# Reading side-chain swaps on a nanobody against a BlaI/MecI/CopY family regulator

The target is a BlaI/MecI/CopY family transcriptional regulator from Clostridioides difficile; the sequence shown may be one domain of it.

Target sequence: MCLKKLSKLELVIMKFIWNLDIKTNSYEIIDYMKEEHNLPEKVALKTLSKLSKKRFLYVQETGKCMYYTVAIKEKAYLKLFFKRFCTFLDINSKYAFSF

Starting nanobody, numbered sequentially along the chain: QVQLVESGGGLVQAGDSLRLSCAASGRTSDIAVVAWFRQAPGKEREFVAAIFLIFGTAYYADSVRGRFTISKDNAKNTVNLRMNSLKSEDTAIYYCAAVNYENLFGPYSSRKYLYWGQGTQVTVSS

Here is the predicted structure of the unmutated complex.
């Protein structure tokens, strides 16, 4: 499976969601992004839409609220980082390390 | 655009501990991975340990697992390698290296590979 690269902003939001380890509503994400990253609500919502299109999040509308659950776990994205780092090592020398 | 400086190397005896530090300056906010490598005389450079800063996850070569610990020191803004139970086989020049997030995901033909420090000598006498 080929995981898509996250932008830095997408990664900031995903790190928050992964750390919660529960279903998260859009209000919680918007408040976090505003307070911790000074990010406007419109930008946070657009980023959540991109994450859903990239299949990192499942979205569920329940009543007046949007809820997000993790589709791709942090460990899976970490494996992408690891593969990229190993690839970088092959360019510079022969190295091996394990997870 | 990123400069790395290692410190903490020296001469120690087998069984001793030593702590290396890697200080980064310049455009450090985009650094995704910091790693330590070592090179003994007449040998190829080999991977020692890495820390994936965004995730806080550490990885180790099999030869050092359980003896070495890589960590980030937020107070000093350094990445450290604590080396315990040192052996004569650990004698080498230790290099700090870094890669930023964009280079990690960039094409192999990119000229922005690992940023390297100058190295610090660790000598373990028996």
């Amino acid at each position: 499976m080929c995981l898509k690269k996250l932008s830095k902003l997408e990664l900031v939001i995903m790190k928050f969601i992964w750390n919660l380890d529960i279903k998260t509503n859009s209000y919680e994400i918007i408040d976090y992004m505003k307070e911790e990253h000074n990010l406007p609500e419109k930008v946070a919502l657009k980023t959540l839409s991109k994450l859903s299109k990239k299949r990192f999040l499942y979205v569920q509308e329940t009543g007046k609220c949007m809820y997000y659950t993790v589709a791709i776990k942090e460990k899976a994205y970490l494996k992408l980082f690891f593969k990229r780092f190993c690839t970088f090592l092959d360019i510079n020398s022969k190295y091996a390390f394990s997870f | 655009q990123v400069q790395l400086v290692e410190s903490g190397g020296g001469l120690v005896q087998a069984g001793d501990s030593l702590r290396l530090s890697c200080a980064a300056s310049g455009r450090t906010s985009d650094i995704a991975v910091v790693a330590w490598f070592r090179q003994a005389p007449g040998k190829e450079r080999e991977f020692v340990a890495a820390i994936f800063l965004i995730f806080g996850t550490a990885y180790y070569a099999d030869s050092v697992r359980g003896r070495f610990t890589i960590s980030k020191d937020n107070a000093k803004n350094t990445v450290n390698l604590r080396m315990n139970s040192l052996k004569s086989e650990d004698t080498a020049i230790y290099y700090c290296a870094a890669v930023n997030y964009e280079n990690l995901f960039g094409p192999y033909s990119s000229r922005k590979y690992l940023y390297w420090g100058q190295g610090t000598q660790v000598t373990v006498s028996s």

The structures and the outcomes below are all computed by a structural model; they are likely, but nobody has checked them by measurement.

## Val99→Pro, Tyr101→Arg and Tyr113→His

Tell me whether swapping Val99→Pro, Tyr101→Arg and Tyr113→His, all in CDR3, affects how the nanobody binds the target.

It seems to: binding is predicted to weaken, so the starting design remains the parent sequence. Its Tyr101 packs on the target's Lys5, Leu11 and Phe81, and its side chain hydrogen-bonds to Tyr77 and to the backbone of Leu6. Arg101 has none of that and sits close to Lys5. Pro99 still packs on Phe85 and Phe88, while His113 keeps only a faint contact with Phe88. The likely reason is charge: arginine and lysine are both positive and repel each other.

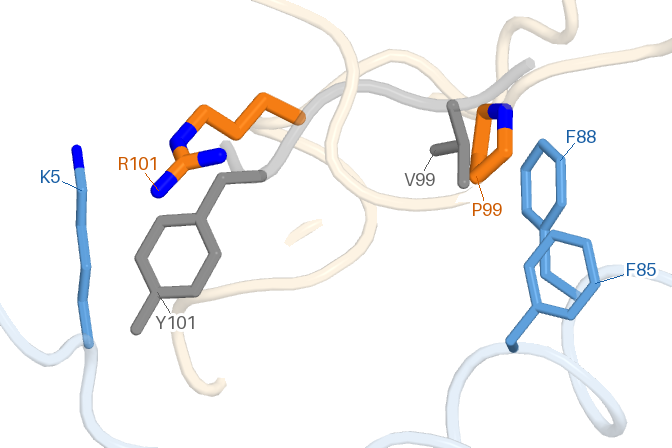
Close-up of Tyr101→Arg and Val99→Pro, old side chains gray, new ones orange and target residues Lys5, Phe85 and Phe88 blue, with the old binder laid onto the new pose. Dashes in these pictures mark polar contacts in a single prediction; the text follows the consensus of the predictions, so the two can differ.

## Ala32→Tyr, Phe52→Ile, Tyr59→Asp and Lys112→Asn

Describe the change in predicted affinity when the parent sequence takes Ala32→Tyr in CDR1, Phe52→Ile and Tyr59→Asp in CDR2, and Lys112→Asn in CDR3.

Predicted affinity falls sharply, and the parent sequence is kept. In the parent, Ala32 packs on the target's Phe81, Phe52 on Leu78, Phe81, Phe82 and Phe85, and Tyr59 on Leu78, Phe97 and Phe99; Lys112 has no steady contact. The model can't place this variant reliably, so its new contacts are unknown. A plausible contributor is Asp59, which would put a negative charge among greasy target side chains.

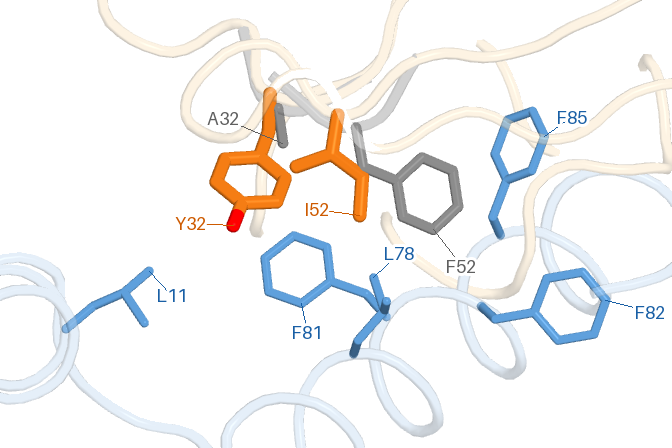
Close-up of Phe52→Ile and Ala32→Tyr near target residues Leu11, Leu78, Phe81, Phe82 and Phe85, with the variant laid onto the earlier design's pose.

## Phe55→Leu, Thr57→Ser, Phe105→Trp and Gly106→Asp

Would Phe55→Leu and Thr57→Ser in CDR2, with Phe105→Trp and Gly106→Asp in CDR3, make the nanobody better?

Probably not; predicted binding looks about the same, and the parent sequence carries on unchanged. Phe55 packs on the target's Lys15, Glu74, Tyr77, Leu78 and Phe81; Leu55 keeps Lys15, Tyr77 and Leu78 and adds Trp18. Ser57 holds Leu78 and gains Phe82. Trp105 keeps Lys5 and Phe81, trading Leu80 and Arg84 for Tyr77. Asp106 has no steady contact. The binder shifts, and Asp30 loses its salt bridge with Lys8. The even result may reflect like replacing like, since leucine is still greasy and tryptophan still aromatic.

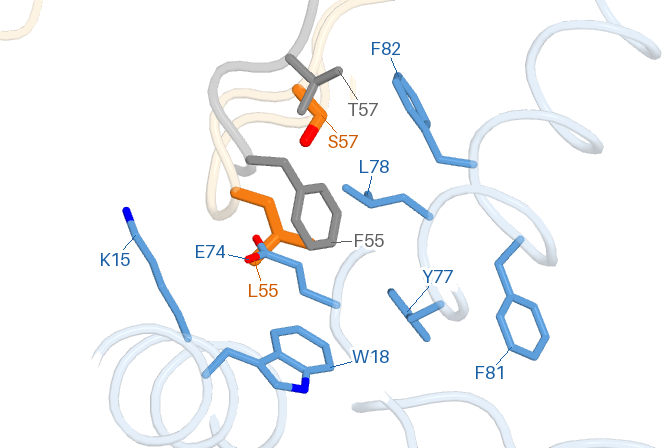
Close-up of Phe55→Leu and Thr57→Ser near target residues Lys15, Trp18, Glu74, Tyr77, Leu78, Phe81 and Phe82.

## Phe105→Trp, Tyr108→Asp and Leu114→Asp

Tell me whether three CDR3 swaps, Phe105→Trp, Tyr108→Asp and Leu114→Asp, affect how the nanobody binds.

They don't appear to: predicted binding is about level, and none of the three is carried forward. Trp105 keeps the parent's packing on the target's Lys5 and Phe81 and adds Leu3 and Lys4, but loses Leu80 and Arg84. Position 108 has no steady contact before or after. Leu114 packs on Phe88 and Leu89, and Asp114 on nothing. The binder also shifts, with Phe55 gaining Leu11 and Phe52 losing Leu78 and Phe82. Losing a greasy contact at 114 might be expected to cost something, and the contacts don't settle why the total holds.

## Phe55→Tyr, Glu102→Phe and Tyr113→Leu

Describe the change in predicted affinity from Phe55→Tyr in CDR2 together with Glu102→Phe and Tyr113→Leu in CDR3.

Predicted affinity drops a long way, so the parent sequence stands. There, Phe55 packs on the target's Lys15, Glu74, Tyr77, Leu78 and Phe81, Glu102 only grazes Lys5, and Tyr113 packs on Phe88. No dependable position emerges for the variant, so what replaces these contacts can't be read. One possible factor is the extra polar hydroxyl of Tyr55, at a position where greasy leucine came through evenly. The other two swaps could matter just as much.

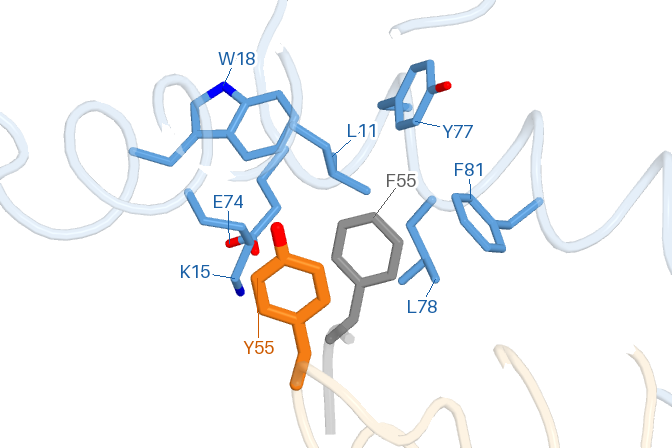
Close-up of Phe55→Tyr near target residues Leu11, Lys15, Trp18, Glu74, Tyr77, Leu78 and Phe81, with the variant laid onto the earlier design's pose.

## Ala35→Ile, Tyr59→Arg, Tyr101→Gly and Glu102→Asp

Would the nanobody be better with Ala35→Ile in CDR1, Tyr59→Arg in CDR2, and Tyr101→Gly and Glu102→Asp in CDR3?

Probably not; it looks worse by prediction, and the parent sequence is retained. Ala35 and Glu102 make only light contact, with the target's Phe85 and Lys5. Tyr59 packs on Leu78, Phe97 and Phe99, and Tyr101 has its packing on Lys5, Leu11 and Phe81 plus two side-chain hydrogen bonds. The model is unsure where the variant sits. Glycine has no side chain, so Gly101 can't replace what tyrosine offers, which probably contributes.

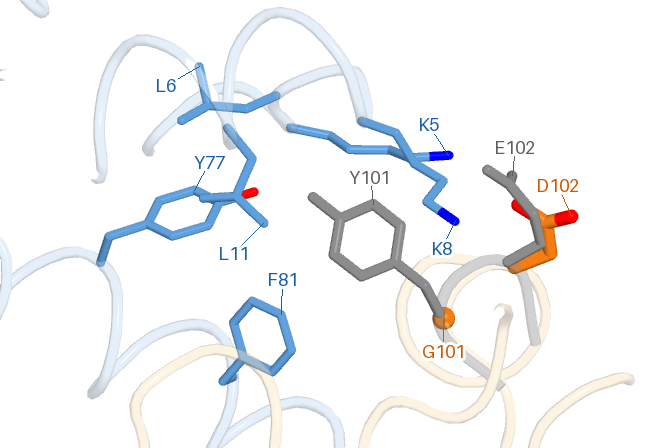
Close-up of Tyr101→Gly and Glu102→Asp near target residues Lys5, Leu6, Lys8, Leu11, Tyr77 and Phe81, with the variant laid onto the earlier design's pose.

## Asp30→Glu, Val33→Asn and Asn103→Tyr

Tell me whether Asp30→Glu and Val33→Asn in CDR1, plus Asn103→Tyr in CDR3, affect how the nanobody binds the target.

They seem to: binding is predicted to weaken greatly, and the parent sequence is unchanged. Asp30 forms a salt bridge with the target's Lys8, Val33 packs on Phe85, and Asn103 lightly touches Phe88. The variant has no pose worth trusting. Glu30 keeps the negative charge, so charge alone doesn't explain the loss. Asn33 may contribute, because it sets a polar side chain against a greasy ring.

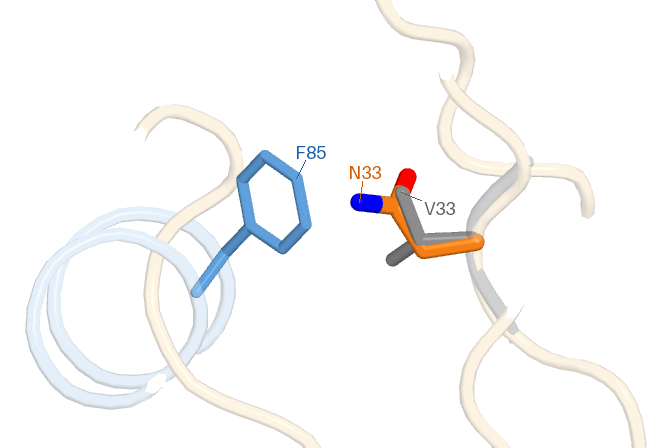
Close-up of Val33→Asn near target residue Phe85, with the variant laid onto the earlier design's pose.

## Phe55→Met, Gly56→Glu and Leu104→Ile

Describe the change in predicted affinity from Phe55→Met and Gly56→Glu in CDR2 with Leu104→Ile in CDR3.

Predicted affinity rises, and all three swaps are carried forward into a new parent sequence. Met55 keeps packing on the target's Lys15, Glu74 and Leu78 and gains Trp18, giving up Tyr77 and Phe81. Glu56 lightly touches Lys15, where Gly56 had no steady contact. Ile104 still packs on Phe81, Arg84 and Phe85, and its backbone now hydrogen-bonds to Arg84. Elsewhere, the side chain of Tyr59 gains a hydrogen bond to the backbone of Leu78, while Tyr101 loses the one to Tyr77. Opposite charges at Glu56 and Lys15 may help, but the trial can't separate the three swaps.

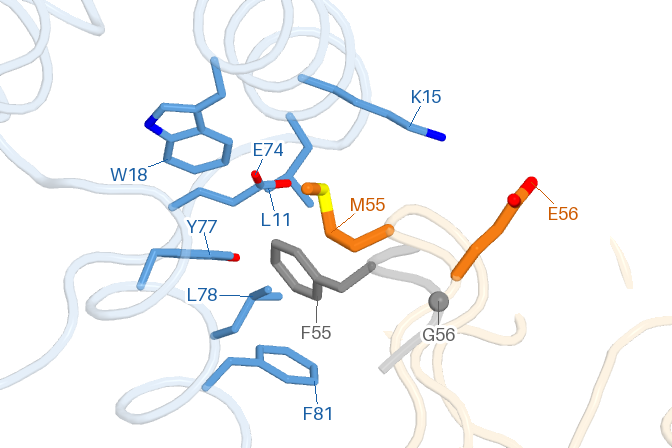
Close-up of Phe55→Met and Gly56→Glu near target residues Leu11, Lys15, Trp18, Glu74, Tyr77, Leu78 and Phe81.

## Tyr59→Phe, Phe105→Tyr, Arg111→Val and Leu114→Ile

Would the new parent sequence be better with Tyr59→Phe in CDR2 and Phe105→Tyr, Arg111→Val and Leu114→Ile in CDR3?

Probably not; it is predicted to bind worse, and the swaps are dropped. Phe59 keeps packing on the target's Phe82 but loses Phe97, Phe99 and the hydrogen bond to the backbone of Leu78. Tyr105 holds Lys5 and Phe81 and hydrogen-bonds to Tyr77, yet loses Leu3 and Arg84. Ile114 keeps Leu89 and adds Phe88. Arg111 packs on Phe88, and Val111 has no steady contact. Valine's smaller size may account for that last loss, one of several here as the binder shifts.

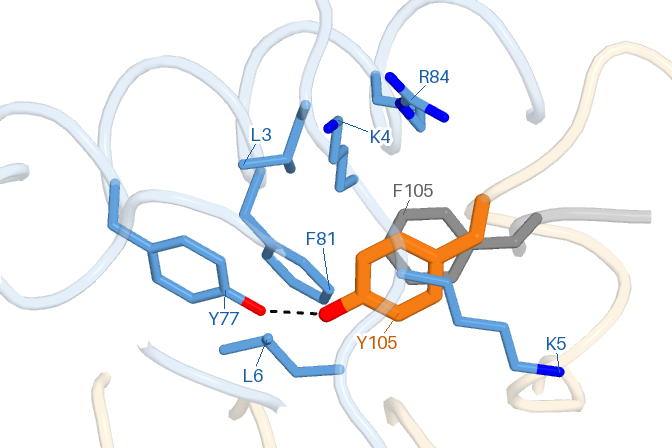
Close-up of Phe105→Tyr near target residues Leu3, Lys4, Lys5, Leu6, Tyr77, Phe81 and Arg84.

## Tyr101→His, Phe105→Leu and Leu114→Ile

Tell me whether the CDR3 swaps Tyr101→His, Phe105→Leu and Leu114→Ile affect how the nanobody binds.

They seem to: a large loss of binding is predicted, and the parent sequence stays put. Its Tyr101 packs on the target's Lys5, Leu6, Leu11 and Phe81 and hydrogen-bonds through its side chain to the backbone of Leu6. Phe105 packs on Leu3, Lys5, Phe81 and Arg84, and Leu114 on Leu89. The variant's own placement is too uncertain to read. Leu105 is greasy but not aromatic, which may matter at a spot where tryptophan twice held even.

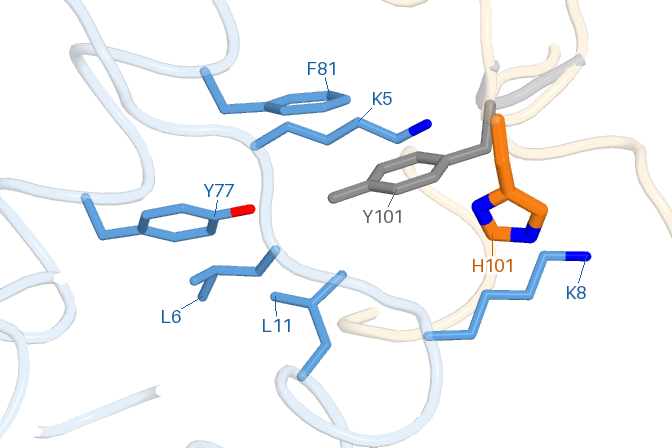
Close-up of Tyr101→His near target residues Lys5, Leu6, Lys8, Leu11, Tyr77 and Phe81, with the variant laid onto the earlier design's pose.

## Thr57→Arg, Tyr101→Ala and Phe105→Thr

Describe the change in predicted affinity from Thr57→Arg in CDR2 with Tyr101→Ala and Phe105→Thr in CDR3.

Predicted affinity falls heavily, and nothing is carried forward. In the parent sequence, Thr57 packs on the target's Leu78, while Tyr101 and Phe105 both pack on Lys5 and Phe81, among others. No reliable arrangement is found for the variant. Size offers a reasonable explanation: alanine and threonine are much smaller than the two aromatic residues they replace, and can't cover the same surface.

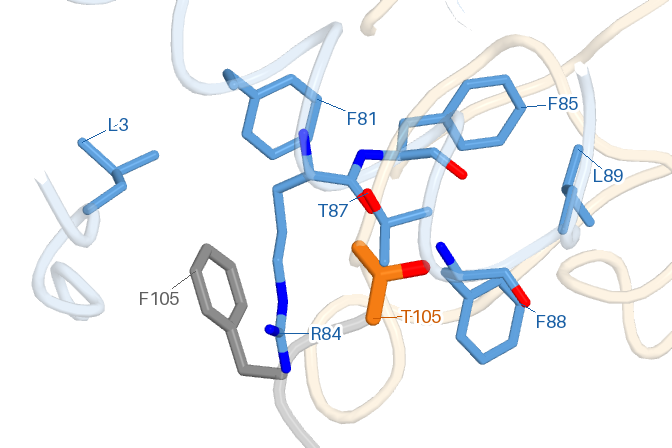
Close-up of Phe105→Thr near target residues Leu3, Phe81, Arg84, Phe85, Thr87, Phe88 and Leu89, with the variant laid onto the earlier design's pose.

## Asp30→Pro, Tyr59→Glu, Gly106→Asn and Ser110→Asp

Would Asp30→Pro in CDR1, Tyr59→Glu in CDR2, and Gly106→Asn and Ser110→Asp in CDR3 make the nanobody better?

Probably not; it looks much worse by prediction, leaving the parent sequence in place. Asp30 has its salt bridge with the target's Lys8. Tyr59 packs on Phe82, Phe97 and Phe99 and hydrogen-bonds to the backbone of Leu78. Gly106 and Ser110 only skim Arg84 and Phe88. The variant's contacts can't be modelled with confidence. Glu59 probably hurts as Asp59 may have done, by bringing a negative charge to an aromatic patch.

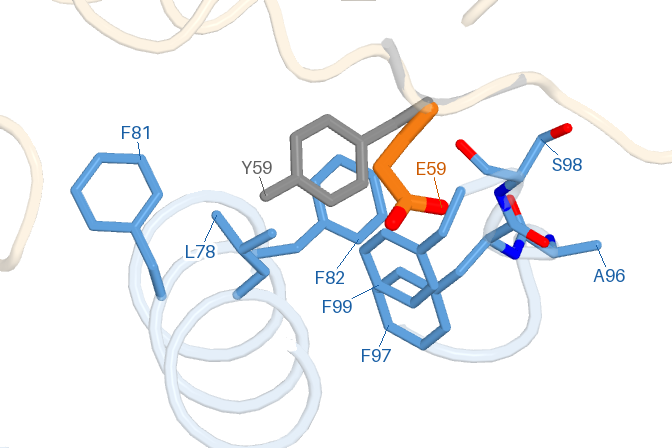
Close-up of Tyr59→Glu near target residues Leu78, Phe81, Phe82, Ala96, Phe97, Ser98 and Phe99, with the variant laid onto the earlier design's pose.

## Ser29→Asn, Tyr101→Phe and Leu114→Ser

Tell me whether Ser29→Asn in CDR1, with Tyr101→Phe and Leu114→Ser in CDR3, affects how the nanobody binds the target.

It seems to: binding is predicted to weaken by a wide margin, and the parent sequence is kept. Ser29 hydrogen-bonds through its backbone to the target's Lys8, Tyr101 pairs broad packing with a side-chain hydrogen bond to the backbone of Leu6, and Leu114 packs on Leu89. The variant's pose is unclear. Phe101 is the instructive swap: it keeps the ring but lacks the hydroxyl, so it can't make that hydrogen bond. This may explain part of the loss.

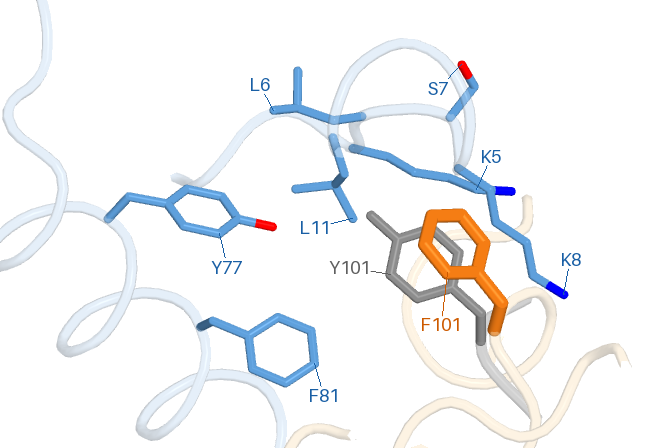
Close-up of Tyr101→Phe near target residues Lys5, Leu6, Ser7, Lys8, Leu11, Tyr77 and Phe81, with the variant laid onto the earlier design's pose.

## Ala50→Pro, Phe105→His and Ser110→Ala

Describe the change in predicted affinity from Ala50→Pro in CDR2 with Phe105→His and Ser110→Ala in CDR3.

Predicted affinity falls far, so the parent sequence goes on as before. Ala50 packs on the target's Phe85, and Ser110 barely meets Phe88. Phe105 packs on Leu3, Lys5, Phe81 and Arg84, and its backbone hydrogen-bonds to Arg84. The model can't say where the variant settles. His105 is a smaller and more polar ring than phenylalanine, which probably suits this partly greasy surface less well.

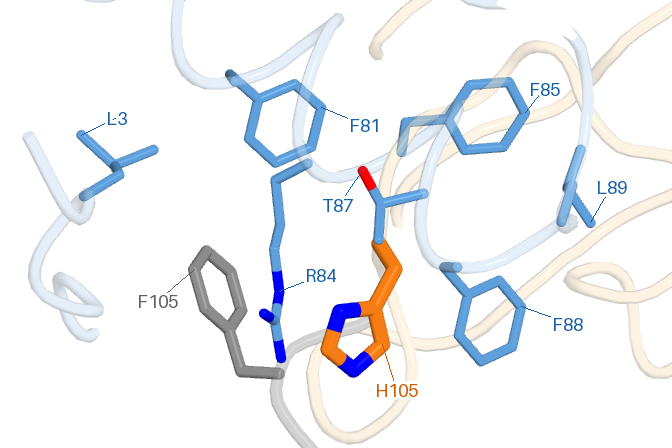
Close-up of Phe105→His near target residues Leu3, Phe81, Arg84, Phe85, Thr87, Phe88 and Leu89, with the variant laid onto the earlier design's pose.

## Asp30→Pro, Phe105→Lys and Ser110→Ala

Would the nanobody be better with Asp30→Pro in CDR1 and Phe105→Lys and Ser110→Ala in CDR3?

Probably not; a much weaker binder is predicted, and the parent sequence survives. Asp30 pairs with the target's Lys8, Phe105 packs beside Lys5 and Arg84, and Ser110 has little contact. The variant can't be placed with confidence. Charge is the likely theme: Pro30 removes a negative charge that faces a lysine, and Lys105 adds a positive one near two basic target residues.

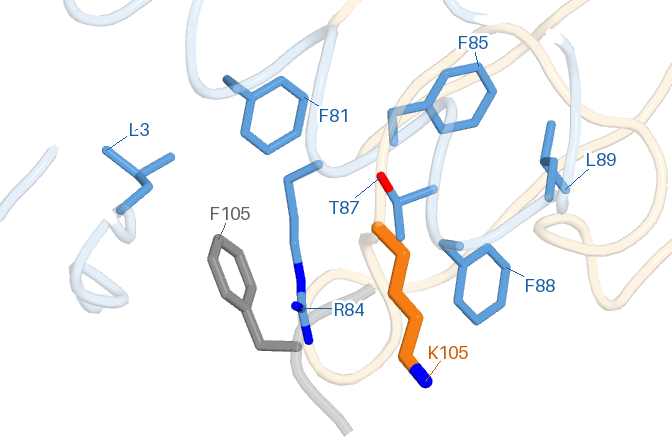
Close-up of Phe105→Lys near target residues Leu3, Phe81, Arg84, Phe85, Thr87, Phe88 and Leu89, with the variant laid onto the earlier design's pose.

## Thr57→Asn, Ala58→Phe and Asn103→Asp

Tell me whether Thr57→Asn and Ala58→Phe in CDR2, with Asn103→Asp in CDR3, affect how the nanobody binds.

They seem to: predicted binding is far weaker, and the parent sequence is retained. Yet Asn57 still packs on the target's Leu78 and Asp103 on Phe88. Phe58 finds no steady contact, where Ala58 just touched Ser98. The binder shifts: Met55 swaps Lys15 for Leu11, and Tyr59 loses its hydrogen bond to the backbone of Leu78. Phe58 is much larger than alanine and may force the shift, though these contacts don't fully explain so large a drop.

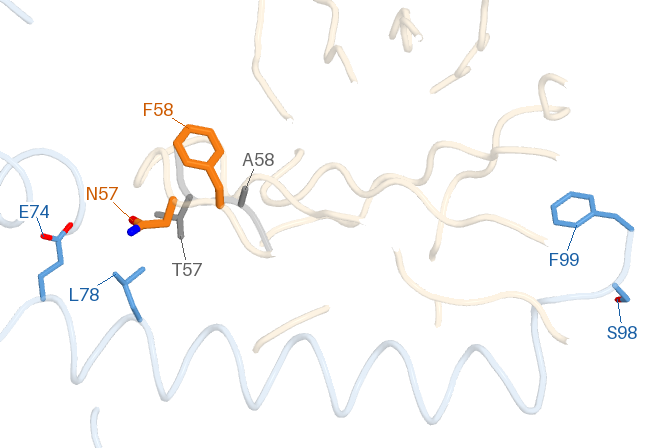
Close-up of Thr57→Asn and Ala58→Phe near target residues Glu74, Leu78, Ser98 and Phe99.

## Thr57→Ser, Tyr59→Trp, Phe105→Tyr and Tyr113→Ala

Describe the change in predicted affinity from Thr57→Ser and Tyr59→Trp in CDR2 with Phe105→Tyr and Tyr113→Ala in CDR3.

Predicted affinity rises, and all four swaps join the parent sequence. Ser57 keeps packing on the target's Leu78. Trp59 packs on Phe81 and Phe82, giving up Phe97, Phe99 and the hydrogen bond to the backbone of Leu78. Tyr105 holds Lys5, Phe81 and the backbone hydrogen bond to Arg84, losing only Leu3. Ala113 packs on Phe88, where Tyr113 had no steady contact. Trp59's large aromatic surface suits its phenylalanine neighbors and may help, but the credit can't be divided. Tyr105 also appeared in a weaker combination.

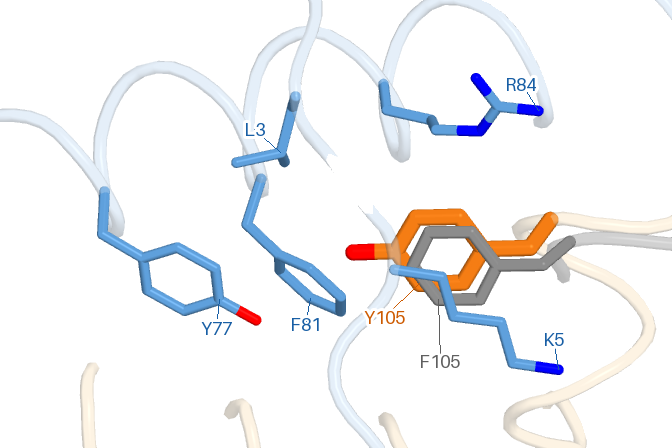
Close-up of Phe105→Tyr near target residues Leu3, Lys5, Tyr77, Phe81 and Arg84.

## Ser29→Trp, Ser57→Gln and Val99→Tyr

Would Ser29→Trp in CDR1, Ser57→Gln in CDR2 and Val99→Tyr in CDR3 make the nanobody better?

Probably not; it looks far worse by prediction, and the parent sequence is left alone. Trp29 loses the backbone hydrogen bond to the target's Lys8, and Gln57 loses Leu78. Tyr99 keeps Phe85 but trades Phe88 for Leu89. The binder shifts, costing Asp30 its salt bridge with Lys8 and Tyr101 its contacts with Lys5 and the backbone of Leu6. All three new side chains are bulkier, so crowding is a plausible cause.

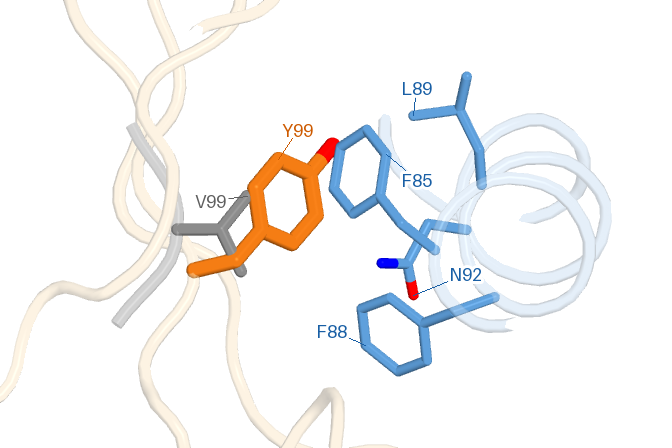
Close-up of Val99→Tyr near target residues Phe85, Phe88, Leu89 and Asn92.

## The overall best design

The best design is the parent sequence that includes Met55, Glu56, Ser57, Trp59, Ile104, Tyr105 and Ala113. It is predicted to bind far better than the starting nanobody, with moderate confidence in its modelled interface.

Final nanobody sequence: QVQLVESGGGLVQAGDSLRLSCAASGRTSDIAVVAWFRQAPGKEREFVAAIFLIMESAWYADSVRGRFTISKDNAKNTVNLRMNSLKSEDTAIYYCAAVNYENIYGPYSSRKALYWGQGTQVTVSS

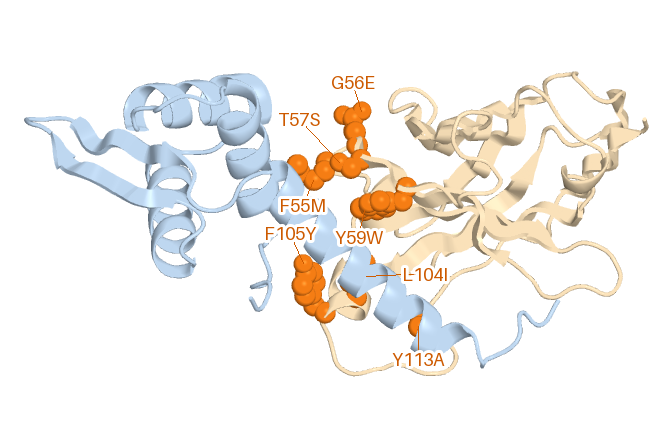
The whole final complex, target pale blue and binder pale orange, with the side chains that differ from the start shown as orange spheres.

## What this target wants from a binder

The predictions favor a greasy, aromatic-rich surface centered on the target's Phe81, Phe85 and Phe88, edged by charges that answer its lysines. Most swaps came in groups, so these lessons are leanings.

In CDR1, keep Asp30 opposite Lys8; glutamate and proline there appeared only in much weaker variants. In CDR2, position 55 favors a flexible greasy side chain: methionine is in the best design, and leucine held even. Glu56 forms a modelled salt bridge with Lys15. Position 57 favors something small, such as serine. Position 59 favors a large aromatic, with tryptophan in the best design; aspartate, glutamate and arginine all came with losses.

In CDR3, Tyr101 looks hardest to replace. Arginine, glycine, histidine, alanine and phenylalanine all came with weaker predicted binding, which fits a need for both the ring and the hydroxyl. Position 105 favors a large aromatic: tryptophan held even twice and tyrosine went both ways, while leucine, threonine, histidine and lysine accompanied large losses. Val99 is best left alone, since proline and tyrosine both came with losses. Position 114 is unclear, because aspartate held even while isoleucine and serine sat in weaker groups.

Avoid positive charge near Lys5 and Arg84, acids among the phenylalanines, and added bulk at positions 57 and 58.